# Mutating a minibinder against Tdi1

The target was a bacterial T6SS immunity protein Tdi1 C-terminal domain-containing protein.

Target sequence: MTLNDLTVDFSHVEREKLLSSWIWLIGERKLPILISSSGDAFVQDIDDGSISFLDTGSPTLDVVASSYDEFSSLLSNKEFVVNYLAVAMVGDLIQSGKKLKSGEIYSLIKPCALGGEYSFDNIEPCDVDVHFSILGQLTERVCQLPQGA

Starting binder: SSKEERLRRWVYNNYKLILDEFGIDDDDVVDEALEYNLQGDYQKVIDVLLEKALEKLKEDGKDSERGILMLELEVKYFVKRIVKMYFKKKNQ

Co-folded model of the target and the binder:
């Protein structure tokens, strides 16, 4: 299993539009630089160059590097790659026969925000733009629900 | 054509899976959702599926205000996702 198995080619999608449904969490000043096969993203701040990790399942946004050079070094660190690119999960899905085509990611059919669980039956290949667009819209709305409404 | 037949079956199966998720076995509703999808009337797909899912939610005693809002979000999520995947497949 290689880094190509752990990342998604998004060259067919406008970089400025891929995460448009996530602006409510990441703001308007960050652009995707790497997309994980597990459906998360690394984004770079266009003002200061820092790199943040967008965990679409939590959701959370956390700074992981102060520059692209630091981020590039982290991609050579085995522990970073195992944890942030979900090596174990991706490896299991490939071994089960669920292989991605170019531009696809492993997406939860029913996301955690709706009570879905990580299981073989609840994960399918999905176009990267569909994944981020629909999940971003849903997650925003769930996060906005009043307690007890 | 056989591409059109496979795409039609794919759409049917996906809407059936949505109702299965809610514990609903109603092929007439699935047929209706399929026909609205093929006509491009995606709001009517949402409407027919949501109407049936709300009946089930009420029967199960889960029709709190939050339960209804969550169900609305869930049906909209599934339909929007299926419609976007449908366009990807149709244009291949």
């Amino acid at each position: 299993m290689t880094l190509n198995d752990l990342t998604v080619d998004f060259s067919h999608v406008e970089r400025e539009k891929l995460l448009s449904s996530w602006i409510w969490l990441i703001g308007e000043r960050k652009l995707p630089i790497l997309i994980s096969s597990s459906g998360d993203a690394f984004v770079q701040d266009i003002d200061d160059g820092s790199i943040s990790f967008l965990d679409t399942g939590s959701p959370t946004l956390d700074v992981v590097a102060s520059s692209y050079d630091e981020f590039s070094s982290l991609l050579s660190n085995k522990e970073f790659v195992v944890n942030y690119l979900a090596v174990a999960m991706v490896g299991d899905l490939i071994q089960s026969g669920k292989k991605l085509k170019s531009g696809e990611i492993y997406s939860l059919i029913k996301p955690c925000a709706l009570g879905g669980e990580y299981s073989f039956d609840n994960i399918e290949p999905c176009d990267v733009d569909v994944h981020f667009s629909i999940l971003g819209q849903l997650t925003e709305r769930v996060c906005q629900l009043p307690q007890g409404a | 054509s056989s591409k059109e037949e496979r795409l039609r079956r794919w759409v049917y199966n996906n809407y059936k899976l949505i109702l299965d998720e809610f514990g609903i076995d109603d092929d007439d509703v699935v047929d209706e959702a399929l026909e609205y999808n093929l006509q491009g009337d995606y709001q009517k797909v949402i409407d027919v599926l949501l109407e049936k899912a709300l009946e089930k939610l009420k029967e199960d005693g889960k029709d709190s205000e939050r339960g209804i809002l969550m169900l609305e979000l869930e049906v909209k999520y599934f339909v929007k996702r299926i419609v976007k995947m449908y366009f990807k497949k149709k244009n291949q």

Every structure and binding outcome here was predicted by modelling, not measured.

## The middle of the binder's fourth helix

The first trial changed binder leucine 73 to phenylalanine. The leucine lay against the target's Arg141, Val142 and Leu145. Predicted affinity fell. The ring reached the same three residues, but binder Tyr77, one turn along, lost its contact with target Leu114 and its hydrogen bond to the Ile109 backbone. Although binder Met70 picked up Leu114, the extra bulk probably disturbed the fit.

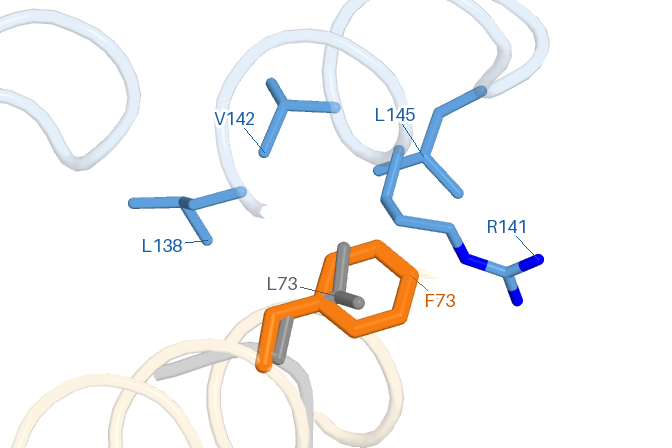
Leucine 73 (gray) to phenylalanine (orange), with target Leu138, Arg141, Val142 and Leu145 in blue. In every panel, a dashed line is a polar contact in that particular model; only those that persist from model to model count as bonds in the text.

Next came tyrosine 77 to isoleucine. The tyrosine hydrogen-bonded to the target backbone at Leu108 and Ile109 and nestled among Pro111, Leu114, Ile134 and Leu138. This variant ranked far lower than the start. It could not be placed reliably on the target, but a short, branched side chain presumably supplied neither the ring's reach nor its hydroxyl.

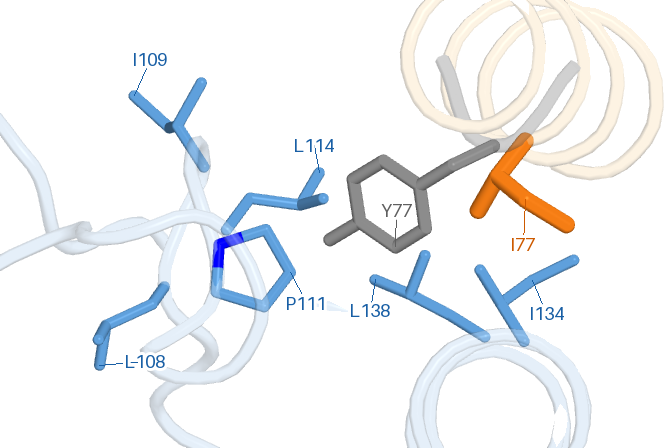
Tyrosine 77 to isoleucine, with target Leu108, Ile109, Pro111, Leu114, Ile134 and Leu138.

The third trial took phenylalanine 78 to tyrosine, where the ring rested on Ile109 and Lys110 in a target loop. Predicted affinity rose, and the mutation was kept. The tyrosine only grazed those residues, while binder Met70 gained target Leu114 and binder Tyr77 lost its bond to Ile109. These contacts did not explain the improvement.

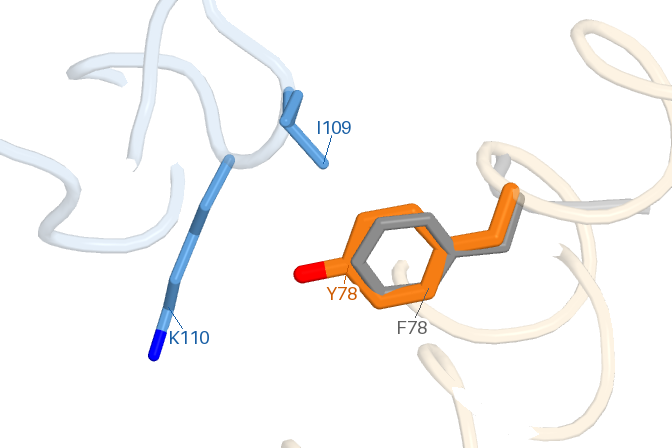
Phenylalanine 78 to tyrosine, beside target Ile109 and Lys110.

With Tyr78 in place, leucine 73 to phenylalanine was tried again, at the patch formed by target Arg141, Val142 and Leu145. It ranked far below the best design so far. No dependable model of the complex emerged, which again suggested too little room for a ring.

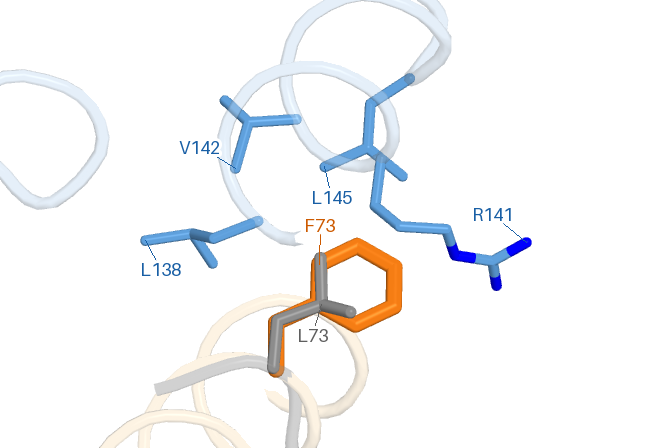
Leucine 73 to phenylalanine, near target Leu138, Arg141, Val142 and Leu145.

## The charged rim

In the binder's first helix, glutamate 21 to aspartate shortened a side chain that formed a salt bridge with target Lys110. The ranking hardly moved, and glutamate stayed. Aspartate kept the bridge and leaned on the lysine, and binder Tyr77 regained its bond to target Ile109. Either acid seemed able to reach the flexible lysine.

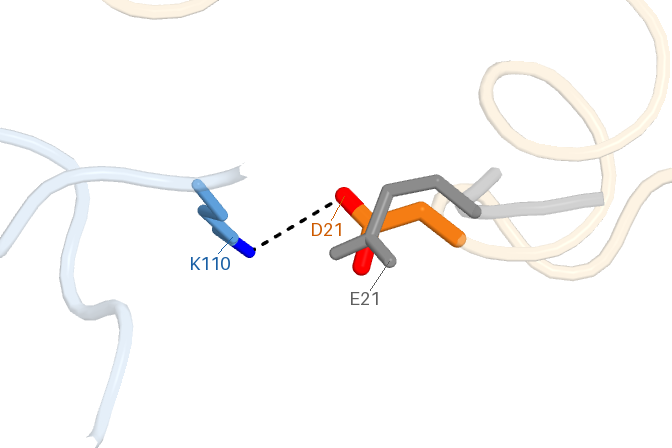
Glutamate 21 to aspartate, with target Lys110.

Glutamine 92 to glutamate altered the binder's last residue, which had no lasting contact with the target. Predicted affinity was essentially unchanged, so the mutation was dropped. The glutamate merely brushed target Lys101, probably too loosely to matter.

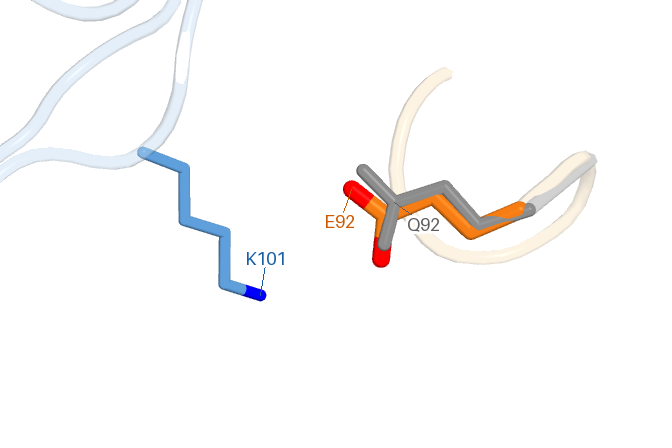
Glutamine 92 to glutamate, near target Lys101.

Back on the fourth helix, lysine 76 to glutamate reversed the charge of another binder residue without a steady partner on the target. This variant ranked higher and became the best design so far. Glu76 formed a salt bridge with target Arg141. That attraction likely outweighed any repulsion from binder Lys80, which now also lay near the arginine.

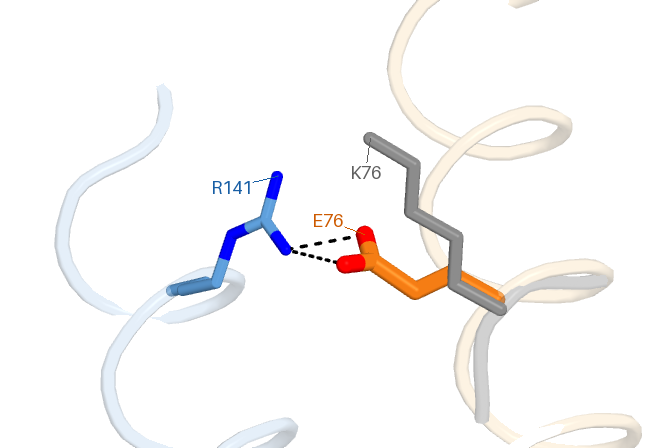
Lysine 76 to glutamate, with target Arg141.

## The far end of the fourth helix and the Lys110 contact

The eighth trial changed lysine 84 to valine. The binder's lysine lay across Val130 and Ile134 on a target helix. The mutation was expected to hurt and was not kept. Valine held Val130 but lost Ile134, and a new contact between binder Glu65 and target Ala149 did not compensate. Lysine's long hydrocarbon stem had apparently served as a hydrophobic surface.

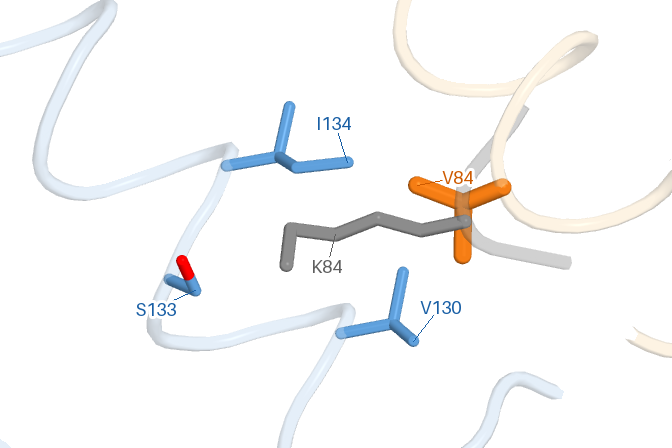
Lysine 84 to valine, with target Val130, Ser133 and Ile134.

Next door, methionine 85 to isoleucine replaced a side chain that skimmed target Glu124, Cys126 and Val130. The two designs ranked about level, and methionine remained. Isoleucine settled against Val130, perhaps trading several faint contacts for one firmer one.

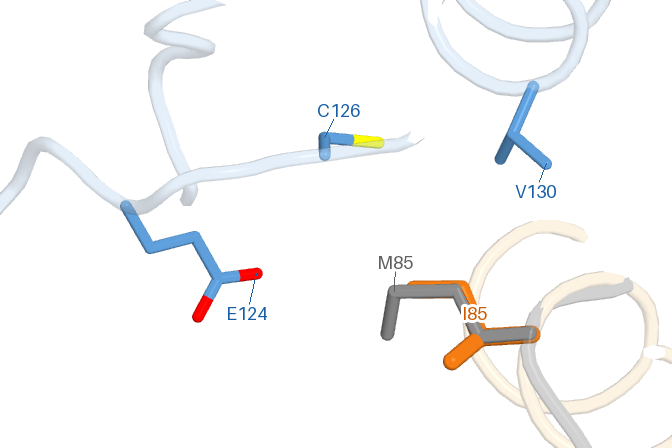
Methionine 85 to isoleucine, with target Glu124, Cys126 and Val130.

Lysine 84 to methionine returned to the residue spanning target Val130 and Ile134. Predicted affinity held steady, and lysine was retained. Methionine touched both partners. Set beside valine, this suggested that length mattered more here than charge.

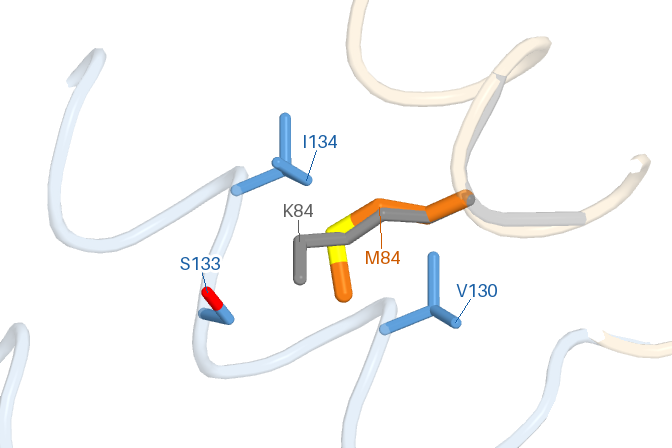
Lysine 84 to methionine, with target Val130, Ser133 and Ile134.

Glutamate 21 to aspartate then recurred, at the salt bridge to target Lys110, this time in the binder carrying Glu76. Again there was no real change in rank, and glutamate stayed. The bridge survived, while binder Met70 slipped off target Leu114 at little apparent cost.

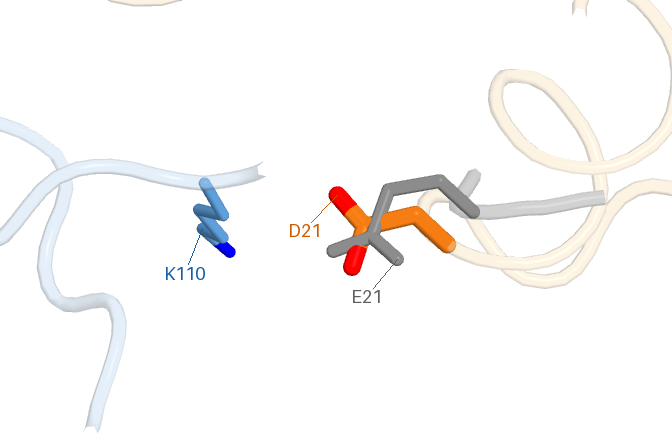
Glutamate 21 to aspartate, beside target Lys110.

## Along the target helix bearing Arg141

The twelfth trial changed glutamate 76 to tyrosine, replacing the acid paired with target Arg141. Predicted affinity fell sharply. The model gave no trustworthy binding arrangement, so the cause was uncertain, though the lost charge and the added bulk could both have contributed.

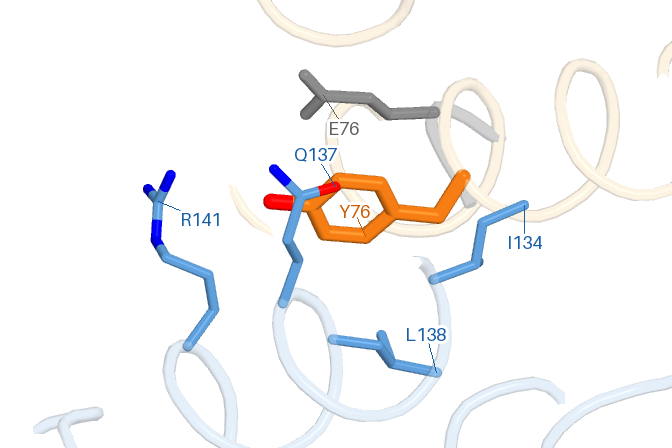
Glutamate 76 to tyrosine, with target Ile134, Gln137, Leu138 and Arg141.

Leucine 73 to aspartate put an acid where the binder met target Arg141, Val142 and Leu145. It ranked lower, leaving leucine in place. Aspartate made a salt bridge with Arg141 but gave up Val142 and Leu145, and binder Met70 lost target Leu114. An extra ion pair seemed poor payment for that hydrophobic packing.

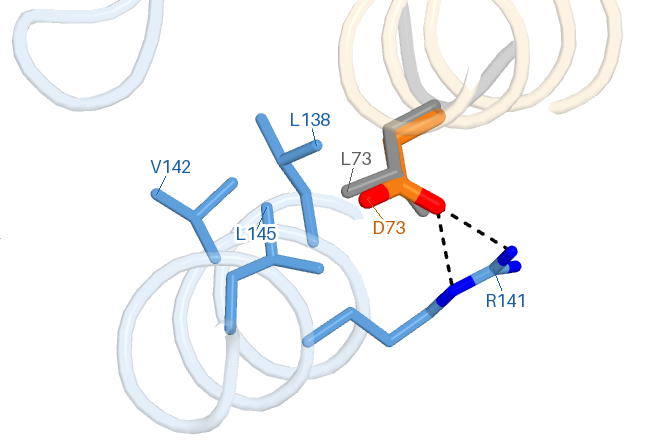
Leucine 73 to aspartate, with target Leu138, Arg141, Val142 and Leu145.

Tyrosine 77 to valine revisited the ring that linked the target's Leu108 and Ile109 backbone with Pro111, Leu114, Ile134 and Leu138. The mutation was expected to hurt badly. Valine retained only Ile134 and Leu138. Salt bridges from binder Glu21 to target Lys110 and from binder Arg81 to target Glu124 also vanished, as did Arg81's hydrogen bond to target Ser107. Arg81 bonded instead to the Ile109 backbone, and binder Lys88 paired with target Asp127. Removing the ring appeared to unsettle the wider interface.

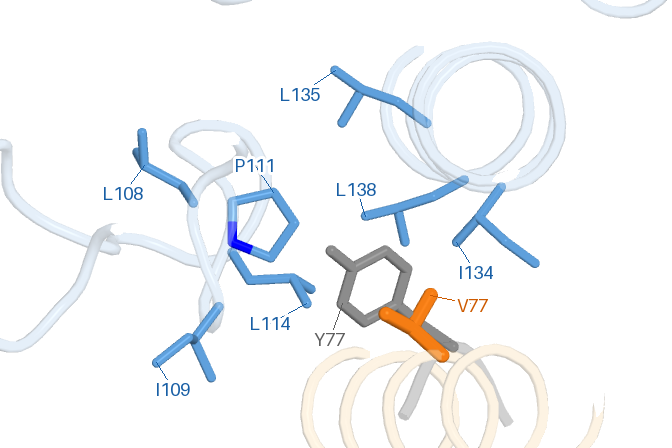
Tyrosine 77 to valine, with target Leu108, Ile109, Pro111, Leu114, Ile134 and Leu138.

## The binder's first helix

Leucine 17 to arginine changed a binder residue that made no consistent contact with the target. Predicted affinity rose, and arginine was kept. It touched target Ile109 only lightly, and binder Lys80 no longer sat close to target Arg141. Relief of that repulsion may have helped, but the contacts offered no clear explanation.

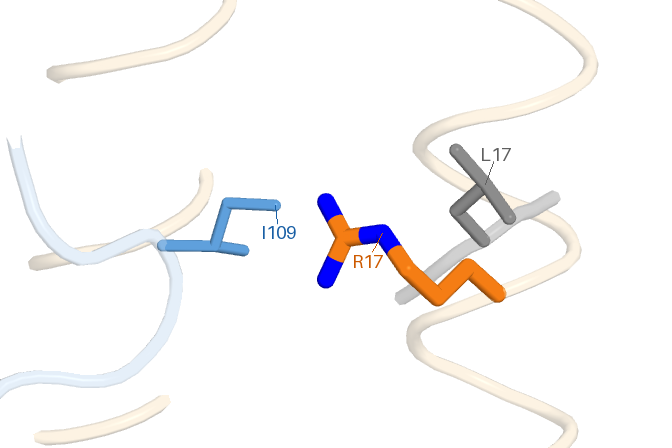
Leucine 17 to arginine, near target Ile109.

## The whole interface

The best design overall combined leucine 17 to arginine, lysine 76 to glutamate and phenylalanine 78 to tyrosine. It ranked far higher than the start, and its interface was modelled with confidence.

Final binder: SSKEERLRRWVYNNYKRILDEFGIDDDDVVDEALEYNLQGDYQKVIDVLLEKALEKLKEDGKDSERGILMLELEVEYYVKRIVKMYFKKKNQ

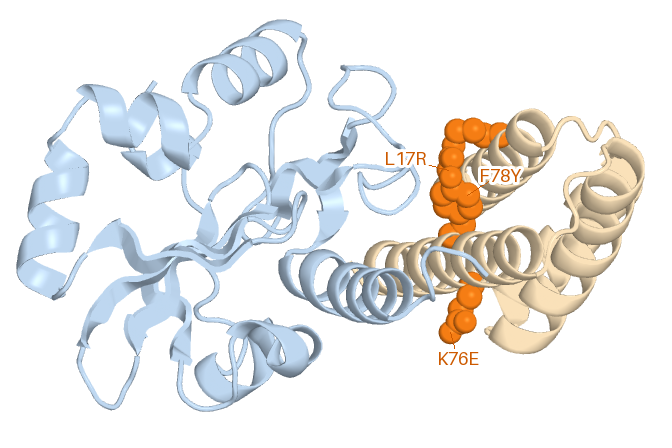
The final complex, with the target pale blue, the binder pale orange and the mutated side chains as orange spheres.

The predictions favored an interface carried by the binder's fourth helix. At its centre, position 77 needed tyrosine's combination of hydrophobic packing and hydrogen bonds to the target backbone, and position 73 did best with leucine. Glutamate was preferred at 76, opposite target Arg141, and a long side chain, lysine or methionine, at 84. Either acid served at 21, and methionine or isoleucine at 85. Tyr78 and Arg17 were favored for less evident reasons.

Binder Arg66, Leu69 and Met70 also gathered around target Leu145, while binder Glu74, Arg81 and Lys88 paired with target Lys110, Glu124 and Asp129 respectively, though none of these positions was varied. The predictions argued against short, branched residues at 77 or 84, phenylalanine or aspartate at 73, and tyrosine at 76.